# Designing a minibinder against a Streptomyces thioredoxin family protein

The target is a thioredoxin family protein from Streptomyces.

Target sequence: MIQVTNAEQYSTPLQTNPKVVVLFTAVWCGPCKLITPEFKRLSTAPENSTIAFAAIDVDQVPAVSEKAGIRAMPTFQTYFGGDKKGELLGADPQNLRRLVNELAGV

Starting binder sequence: MTFEEKVELVLELIEKSGFKVAKGKPGYMKISDDEDLFLRRAFDENDNEVVVTLLFNKKTDELRIIEIEILN

Computed backbone of the complex, before any changes:
Amino acid sequence: MIQVTNAEQYSTPLQTNPKVVVLFTAVWCGPCKLITPEFKRLSTAPENSTIAFAAIDVDQVPAVSEKAGIRAMPTFQTYFGGDKKGELLGADPQNLRRLVNELAGV
Amino acid sequence: MTFEEKVELVLELIEKSGFKVAKGKPGYMKISDDEDLFLRRAFDENDNEVVVTLLFNKKTDELRIIEIEILN
């Protein structure tokens, strides 16, 4: 799982990986803490080995959250070939698994 | 009154109470079909980091503070 601490670390995974899932999070965000274990589990699951998982702390890299157009946390975004393909707002494990599975099957 | 205007009024009340609300995006959690939580980072008068939890009830169109938690 990639920890993004600057704008270049956000852009580079999107340019170098066919499939990317991004979590927008913050350390003070309770719902983010609730969903992070599931995000990490998905990142290590063998069926998802073709997907790059990245986590972005919006307080460390505020320009990236603005560029990505998120409204609240946690937000997940999926990318294929550098193009945004999906988005999920909220700590929803079932829909997160669905979002990741859809990207995996591309 | 729009949802955004309700949020601004609540944030003004929080700041009048001695907190400084941090810039940035809120935390979010859906708790039912009619109720959402929004979480805001803020600081008290001693610069302790806190989280202010707002409850929005879609049925009554009301936004209210339900919790202020000191993070350490």
């Amino acid at each position: 799982m990639i920890q993004v601490t600057n704008a270049e670390q956000y852009s580079t995974p999107l340019q170098t990986n066919p499939k990317v899932v991004v979590l927008f999070t913050a350390v003070w965000c309770g719902p983010c803490k609730l969903i992070t274990p599931e995000f990490k589990r998905l990142s290590t699951a063998p069926e998802n080995s073709t997907i790059a998982f990245a986590a972005i702390d919006v307080d460390q890299v505020p320009a990236v959250s603005e560029k990505a157009g998120i409204r609240a946390m946690p937000t997940f975004q999926t990318y294929f070939g550098g193009d945004k393909k999906g988005e999920l707002l909220g700590a929803d494990p079932q829909n997160l698994r669905r979002l990741v599975n859809e990207l995996a099957g591309v | 009154m729009t949802f955004e205007e309700k949020v601004e009024l609540v944030l003004e009340l929080i700041e009048k109470s001695g907190f400084k609300v941090a810039k940035g995006k809120p935390g979010y959690m859906k708790i039912s079909d009619d109720e959402d939580l929004f979480l805001r980072r803020a600081f008290d008068e001693n610069d302790n980091e806190v989280v202010v939890t707002l409850l929005f009830n879609k049925k009554t169109d009301e936004l209210r503070i339900i919790e202020i938690e000191i993070l350490n």

None of these binders was made or tested, so all structures and binding effects are predictions.

Step 1. Q: The starting binder is the first reference for comparison. Its G27, in the first strand, lightly brushes target W28, C29 and M73. What does G27→L do? A: Predicted affinity decreases sharply, and the binder cannot be placed reliably on the target. Glycine has no side chain, and leucine probably needs more room than this spot offers. G27 stays.

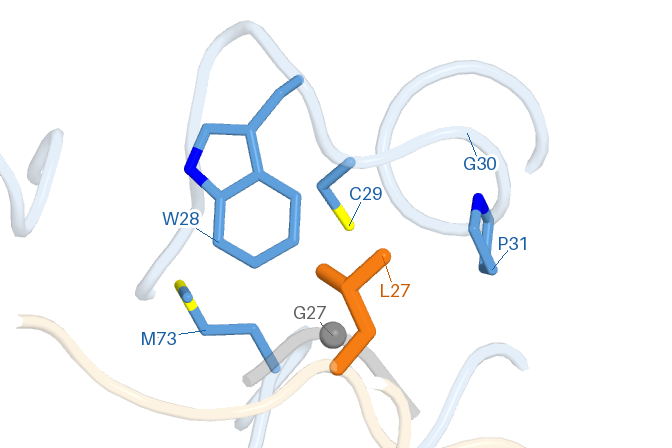
G27→L beside target W28, C29, P31 and M73, with the old residue in gray, the new one in orange and target residues in blue. Each close-up shows one of several predicted models, with close polar atoms joined by dashes; only those that persist from model to model count as bonds in the text.

Step 2. Q: What if the same glycine, grazing target W28, C29 and M73, takes the change G27→A? A: Predicted affinity is about the same. The added methyl group rests against target W28 and C29, so it seems to fit, though without clear benefit. The reference is unchanged.

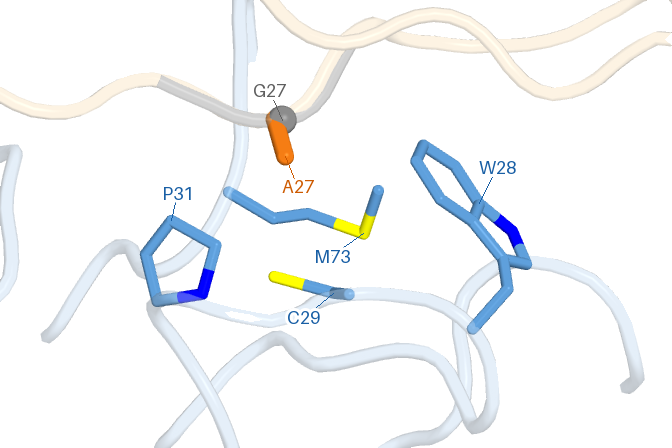
G27→A with target W28, C29, P31 and M73.

Step 3. Q: Binder P26, in a loop, lies against target A72 and forms a backbone hydrogen bond with target M73. How does P26→W fare? A: Computed binding goes down. Tryptophan keeps both contacts and adds a backbone hydrogen bond to target R71, while binder K25 gains contact with target V58 and M73. These gains do not explain the result, but proline's rigidity may help shape the loop. P26 stays.

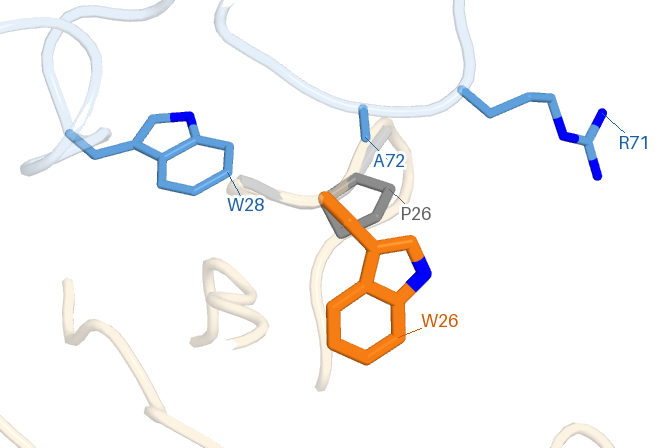
P26→W with target W28, R71 and A72.

Step 4. Q: Binder P26 meets target A72 and M73, and binder L71, in a loop near the chain's end, leans on target W28. What follows from P26→S with L71→F? A: Predicted affinity is much lower. Serine keeps the backbone bond to target M73 but loses A72, while phenylalanine touches target V27 and W28. A looser loop could be responsible, though the two effects cannot be separated. Neither change is kept.

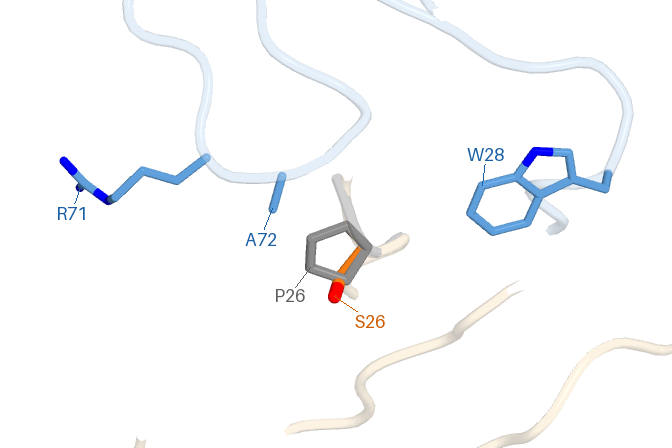
P26→S with target W28, R71 and A72.

Step 5. Q: Binder M29, in the first strand, contacts target P31 and L34, and binder V51, in the third, contacts target W28. What is the effect of M29→R with V51→L? A: The predicted effect is negative. The binder sits differently, and neither new residue holds a stable contact with the target. Charged arginine may suit the nonpolar patch poorly, but leucine could also contribute. Both changes are dropped.

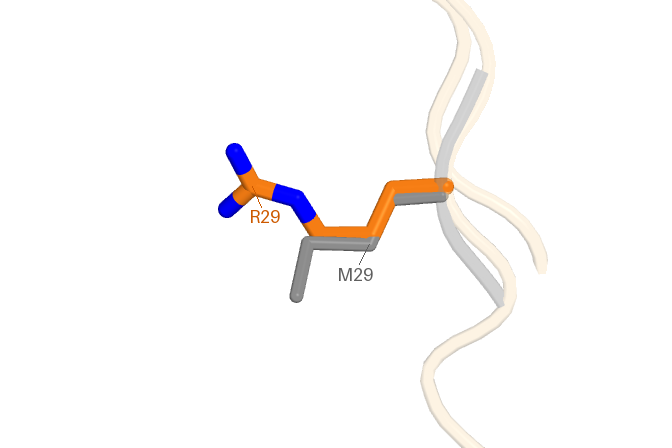
M29→R with the binders superimposed and no target residue near enough to draw.

Step 6. Q: Binder E49, in the third strand, only just reaches target W28. What does E49→D do? A: Computed binding holds roughly level. Aspartate keeps the charge on a shorter side chain and makes no lasting target contact, suggesting that the original touch matters little. E49 stays.

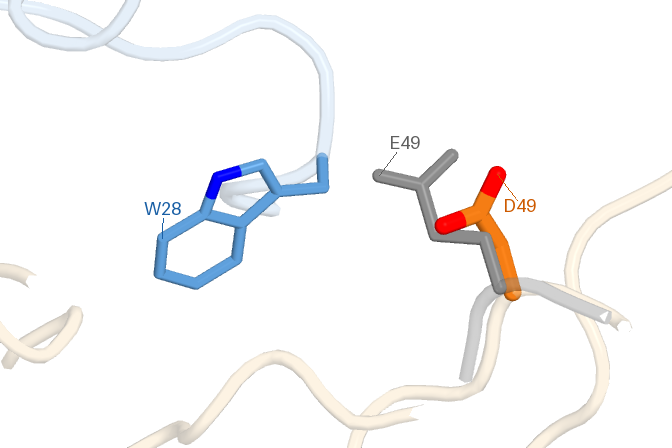
E49→D with target W28.

Step 7. Q: Binder G27 skims target W28, C29 and M73, and binder L71 rests on that same tryptophan. How does G27→N with L71→S turn out? A: The predicted effect is strongly negative, with no dependable model of the complex. Asparagine may crowd the site, as leucine seems to in step 1, and serine gives up nonpolar surface, so either could contribute. The reference stands.

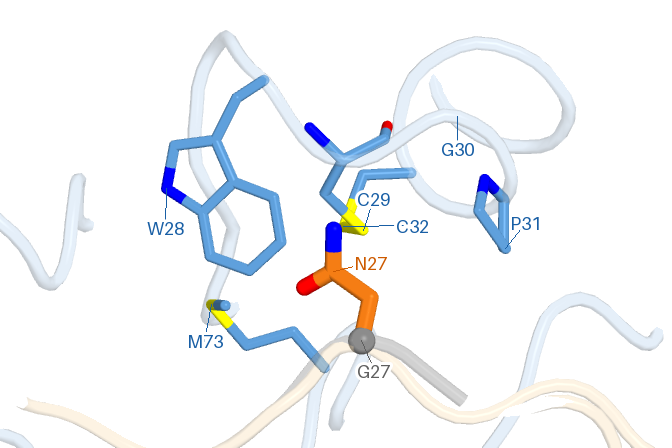
G27→N overlaid on the reference complex, with target W28, C29, G30, P31, C32 and M73.

Step 8. Q: Binder K25, in a loop, forms a salt bridge with target E66 and lies along target I70 and R71. What comes of K25→I? A: Predicted affinity is essentially unchanged. Isoleucine loses the salt bridge but touches target V58, I70, R71 and A72, so added packing may offset the lost charge pair. K25 stays.

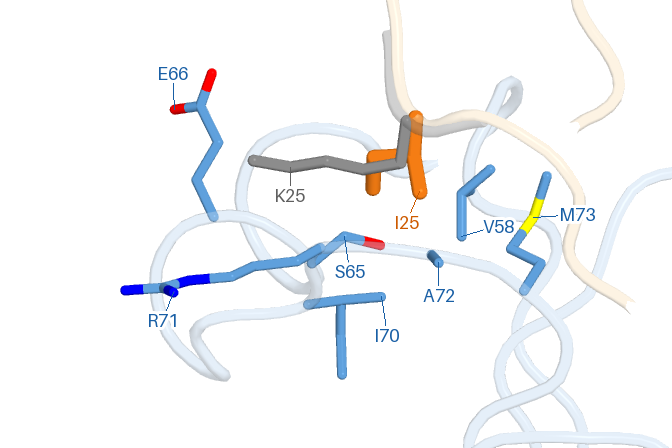
K25→I with nearby target residues, including V58, E66, I70, R71 and A72.

Step 9. Q: Binder R41, in the second strand, lies against target W28 and forms a salt bridge with target D59. What happens with R41→Q? A: The predicted effect is about neutral. Glutamine keeps the tryptophan contact without the salt bridge, which suggests that this charge pair adds little. The change is not adopted.

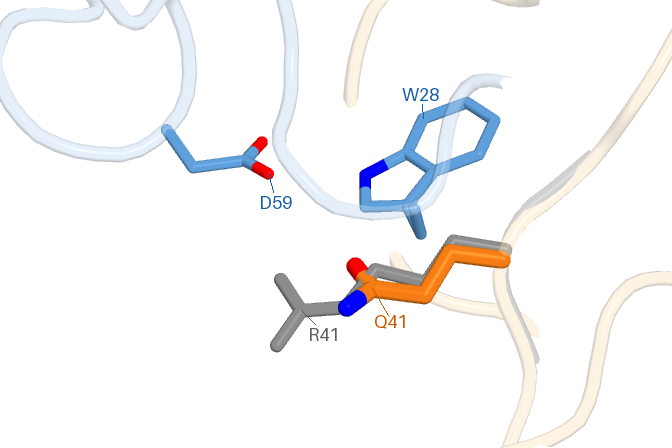
R41→Q with target W28 and D59.

Step 10. Q: Binder G27 grazes target W28, C29 and M73, while binder R41 meets target W28 and D59. What does G27→N with R41→W give? A: Computed binding goes down steeply, and no reliable bound arrangement emerges. Asparagine, shared with step 7, is a plausible cause, but it is never tried alone and the bulky tryptophan may also interfere. Neither change is kept.

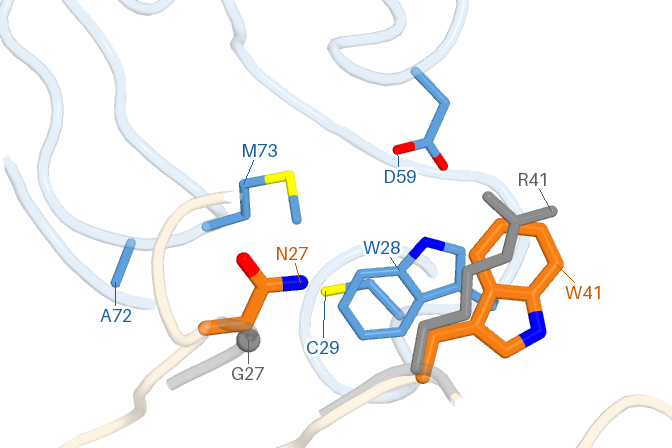
R41→W and G27→N overlaid on the reference complex, with target W28, C29, D59, A72 and M73.

Step 11. Q: Binder E49 sits at the fringe of target W28. How does E49→V, which removes its charge, compare? A: Predicted affinity stays about where it was. Like aspartate, valine finds no steady partner on the target, so this position probably lies outside the working interface. The reference remains.

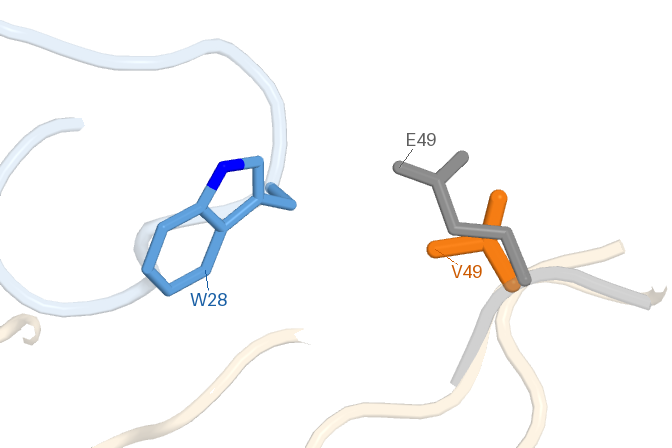
E49→V with target W28.

Step 12. Q: Binder M29 covers target P31 and L34, and binder E49 brushes target W28. What results from M29→R with E49→W? A: Predicted affinity decreases. The binder shifts to a different placement, where neither new side chain keeps hold of the target. The resemblance to step 5 points toward the loss of methionine's nonpolar packing, although neither step isolates it. Both changes are discarded.

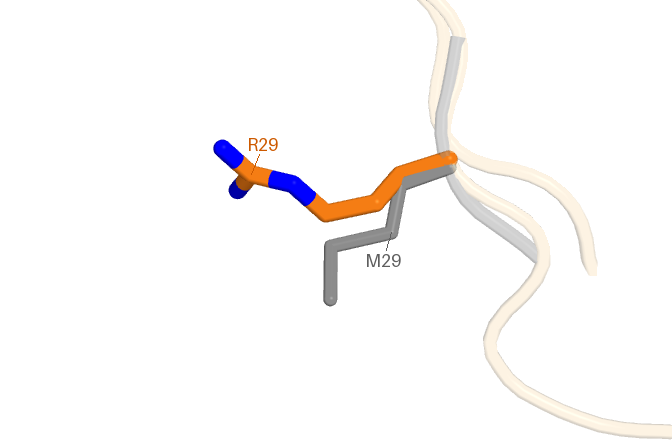
M29→R with the binders superimposed and no target residue within drawing range.

Step 13. Q: Binder G27 has only glancing contact with target W28, C29 and M73. What is the effect of G27→M? A: Predicted affinity is far lower, and the binder's position becomes uncertain. Methionine is unbranched and more flexible than leucine, yet it apparently cannot fit either. G27 stays.

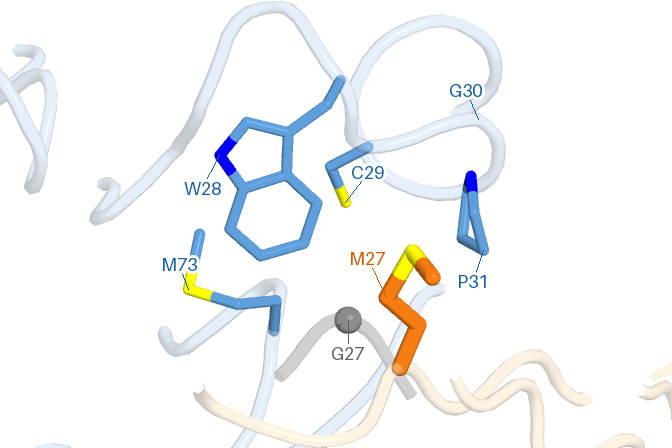
G27→M with target W28, C29, G30, P31 and M73.

Step 14. Q: Binder K6, in the first helix, has no stable target contact, and binder G27 skims target W28, C29 and M73. What does K6→R with G27→A do? A: Predicted affinity increases. Alanine nestles against target W28, C29 and P31, and binder F3 gains contact with target R71, A72 and L89. Binder R6 itself holds no target contact. Since alanine alone is neutral in step 2, arginine may act indirectly, perhaps by settling the helix, but the contacts do not show how. Both changes enter the new reference.

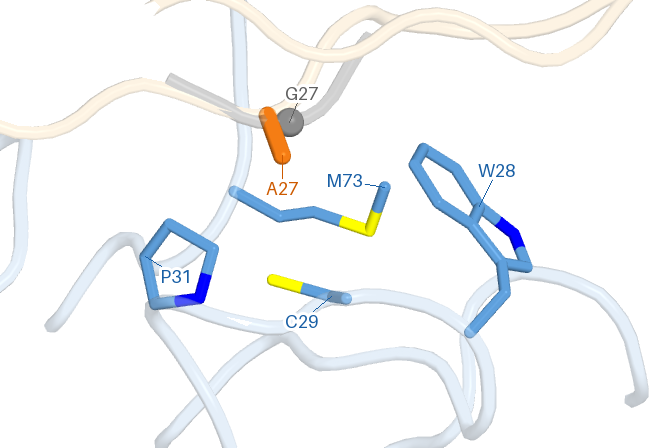
G27→A with target W28, C29, P31 and M73.

Step 15. Q: Binder P26 meets target A72 and M73, and binder A27 now sits against target W28, C29 and P31. How does P26→R with A27→Y fare? A: The predicted effect is large and negative, leaving no trustworthy placement of the binder. Tyrosine probably overfills alanine's space, and losing proline may add to the cost. Neither change is carried forward.

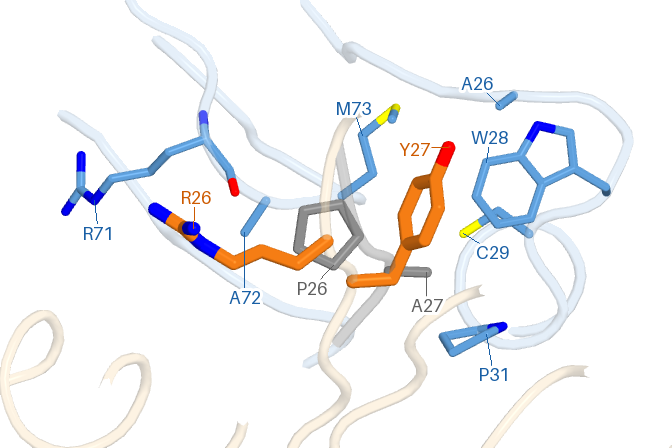
A27→Y and P26→R with target A26, W28, C29, P31, R71, A72 and M73.

Step 16. Q: Binder L39, in the second strand, touches target P31. What follows from L39→Q? A: Computed binding goes up. Glutamine forms a hydrogen bond to the backbone of target G30, and binder L37 now contacts target P31, while binder E4 loses its packing against target R71. The likely benefit is that a polar backbone group gains a partner while the proline stays covered. This design becomes the reference.

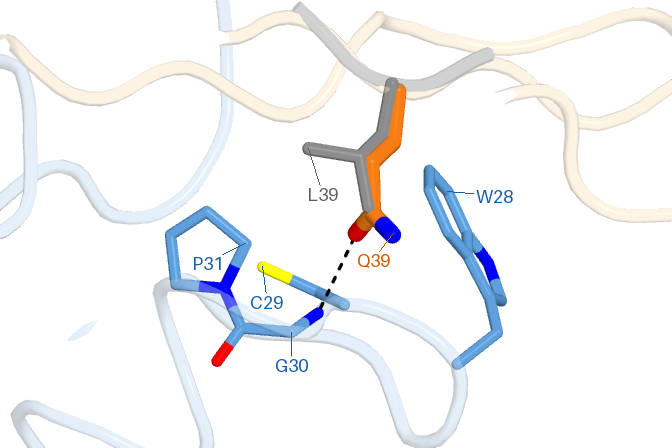
L39→Q with target W28, C29, G30 and P31.

Step 17. Q: Binder A27 contacts target W28, C29 and P31. What happens with A27→F? A: Predicted affinity decreases greatly. Phenylalanine touches those residues plus target A26 and M73, and binder Y28 gains a backbone hydrogen bond to target A91. However, binder F3, L37 and R41 lose their packing against target R71, P31 and W28, respectively. The ring seems to wedge other parts of the interface apart. A27 stays.

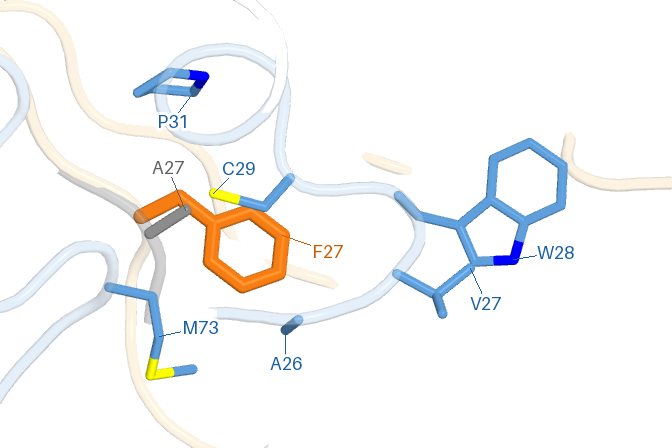
A27→F with target A26, V27, W28, C29, P31 and M73.

Step 18. Q: Binder V51 rests against target W28 from the third strand. What does V51→M do? A: Predicted affinity is lower. Methionine still touches target W28, so the contacts offer no explanation. Valine's compact, branched shape may simply suit the strand better. V51 stays.

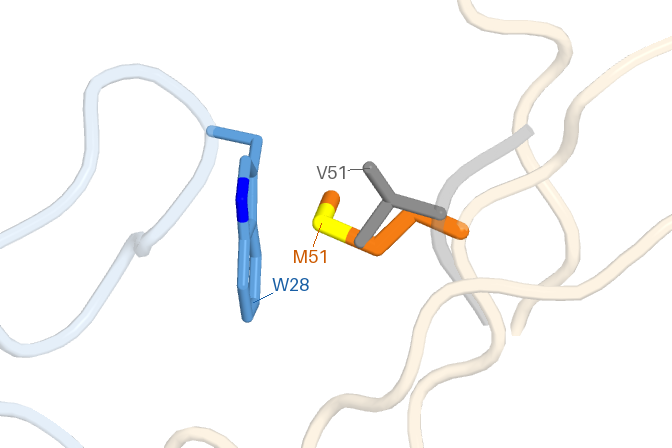
V51→M with target W28.

The best design overall is the reference from step 16, which carries K6→R, G27→A and L39→Q. Its predicted affinity is much higher than that of the starting binder, and its interface is modelled with confidence.

Final binder sequence: MTFEERVELVLELIEKSGFKVAKGKPAYMKISDDEDLFQRRAFDENDNEVVVTLLFNKKTDELRIIEIEILN

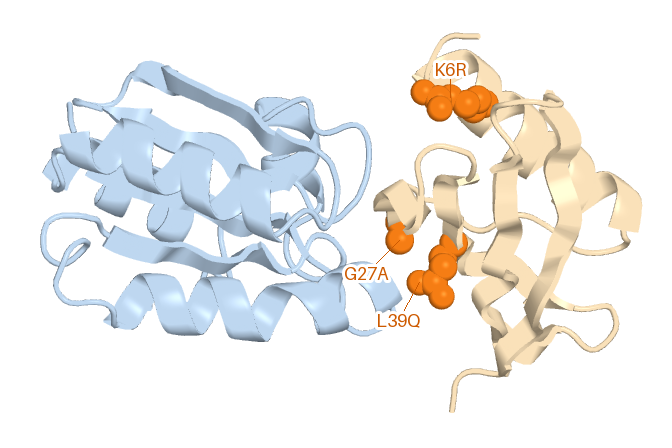
The whole final complex, with the target in pale blue, the binder in pale orange and the side chains that differ from the start as orange spheres.

The predictions favor a binder that pairs its backbone with target M73, through binder P26 and Y28, and fits closely around target W28, C29 and P31. Between those two binder residues, position 27 needs to be very small. Glycine and alanine both fit, and alanine is favored when accompanied by binder R6. Proline appears preferable at binder position 26, against target A72.

Around this center, the models favor mostly nonpolar cover. Binder M29 lies on target P31, L34 and A91, binder L37 on target P31, and binder Y28 on target L89 and G90. Binder R41, V51 and L71 gather around target W28. From the helix, binder F3 reaches target R71, A72 and L89, and binder E4 forms a salt bridge with target R71. At binder position 39, glutamine, which can bond to the backbone of target G30, is preferred over leucine. The starting salt bridges from binder K25 and R41 appear dispensable, and binder position 49 tolerates aspartate or valine.

Above all, the predictions argue against anything larger than alanine at binder position 27. They also disfavor replacing binder P26, lengthening binder V51 and, on the evidence of paired changes only, putting arginine at binder position 29.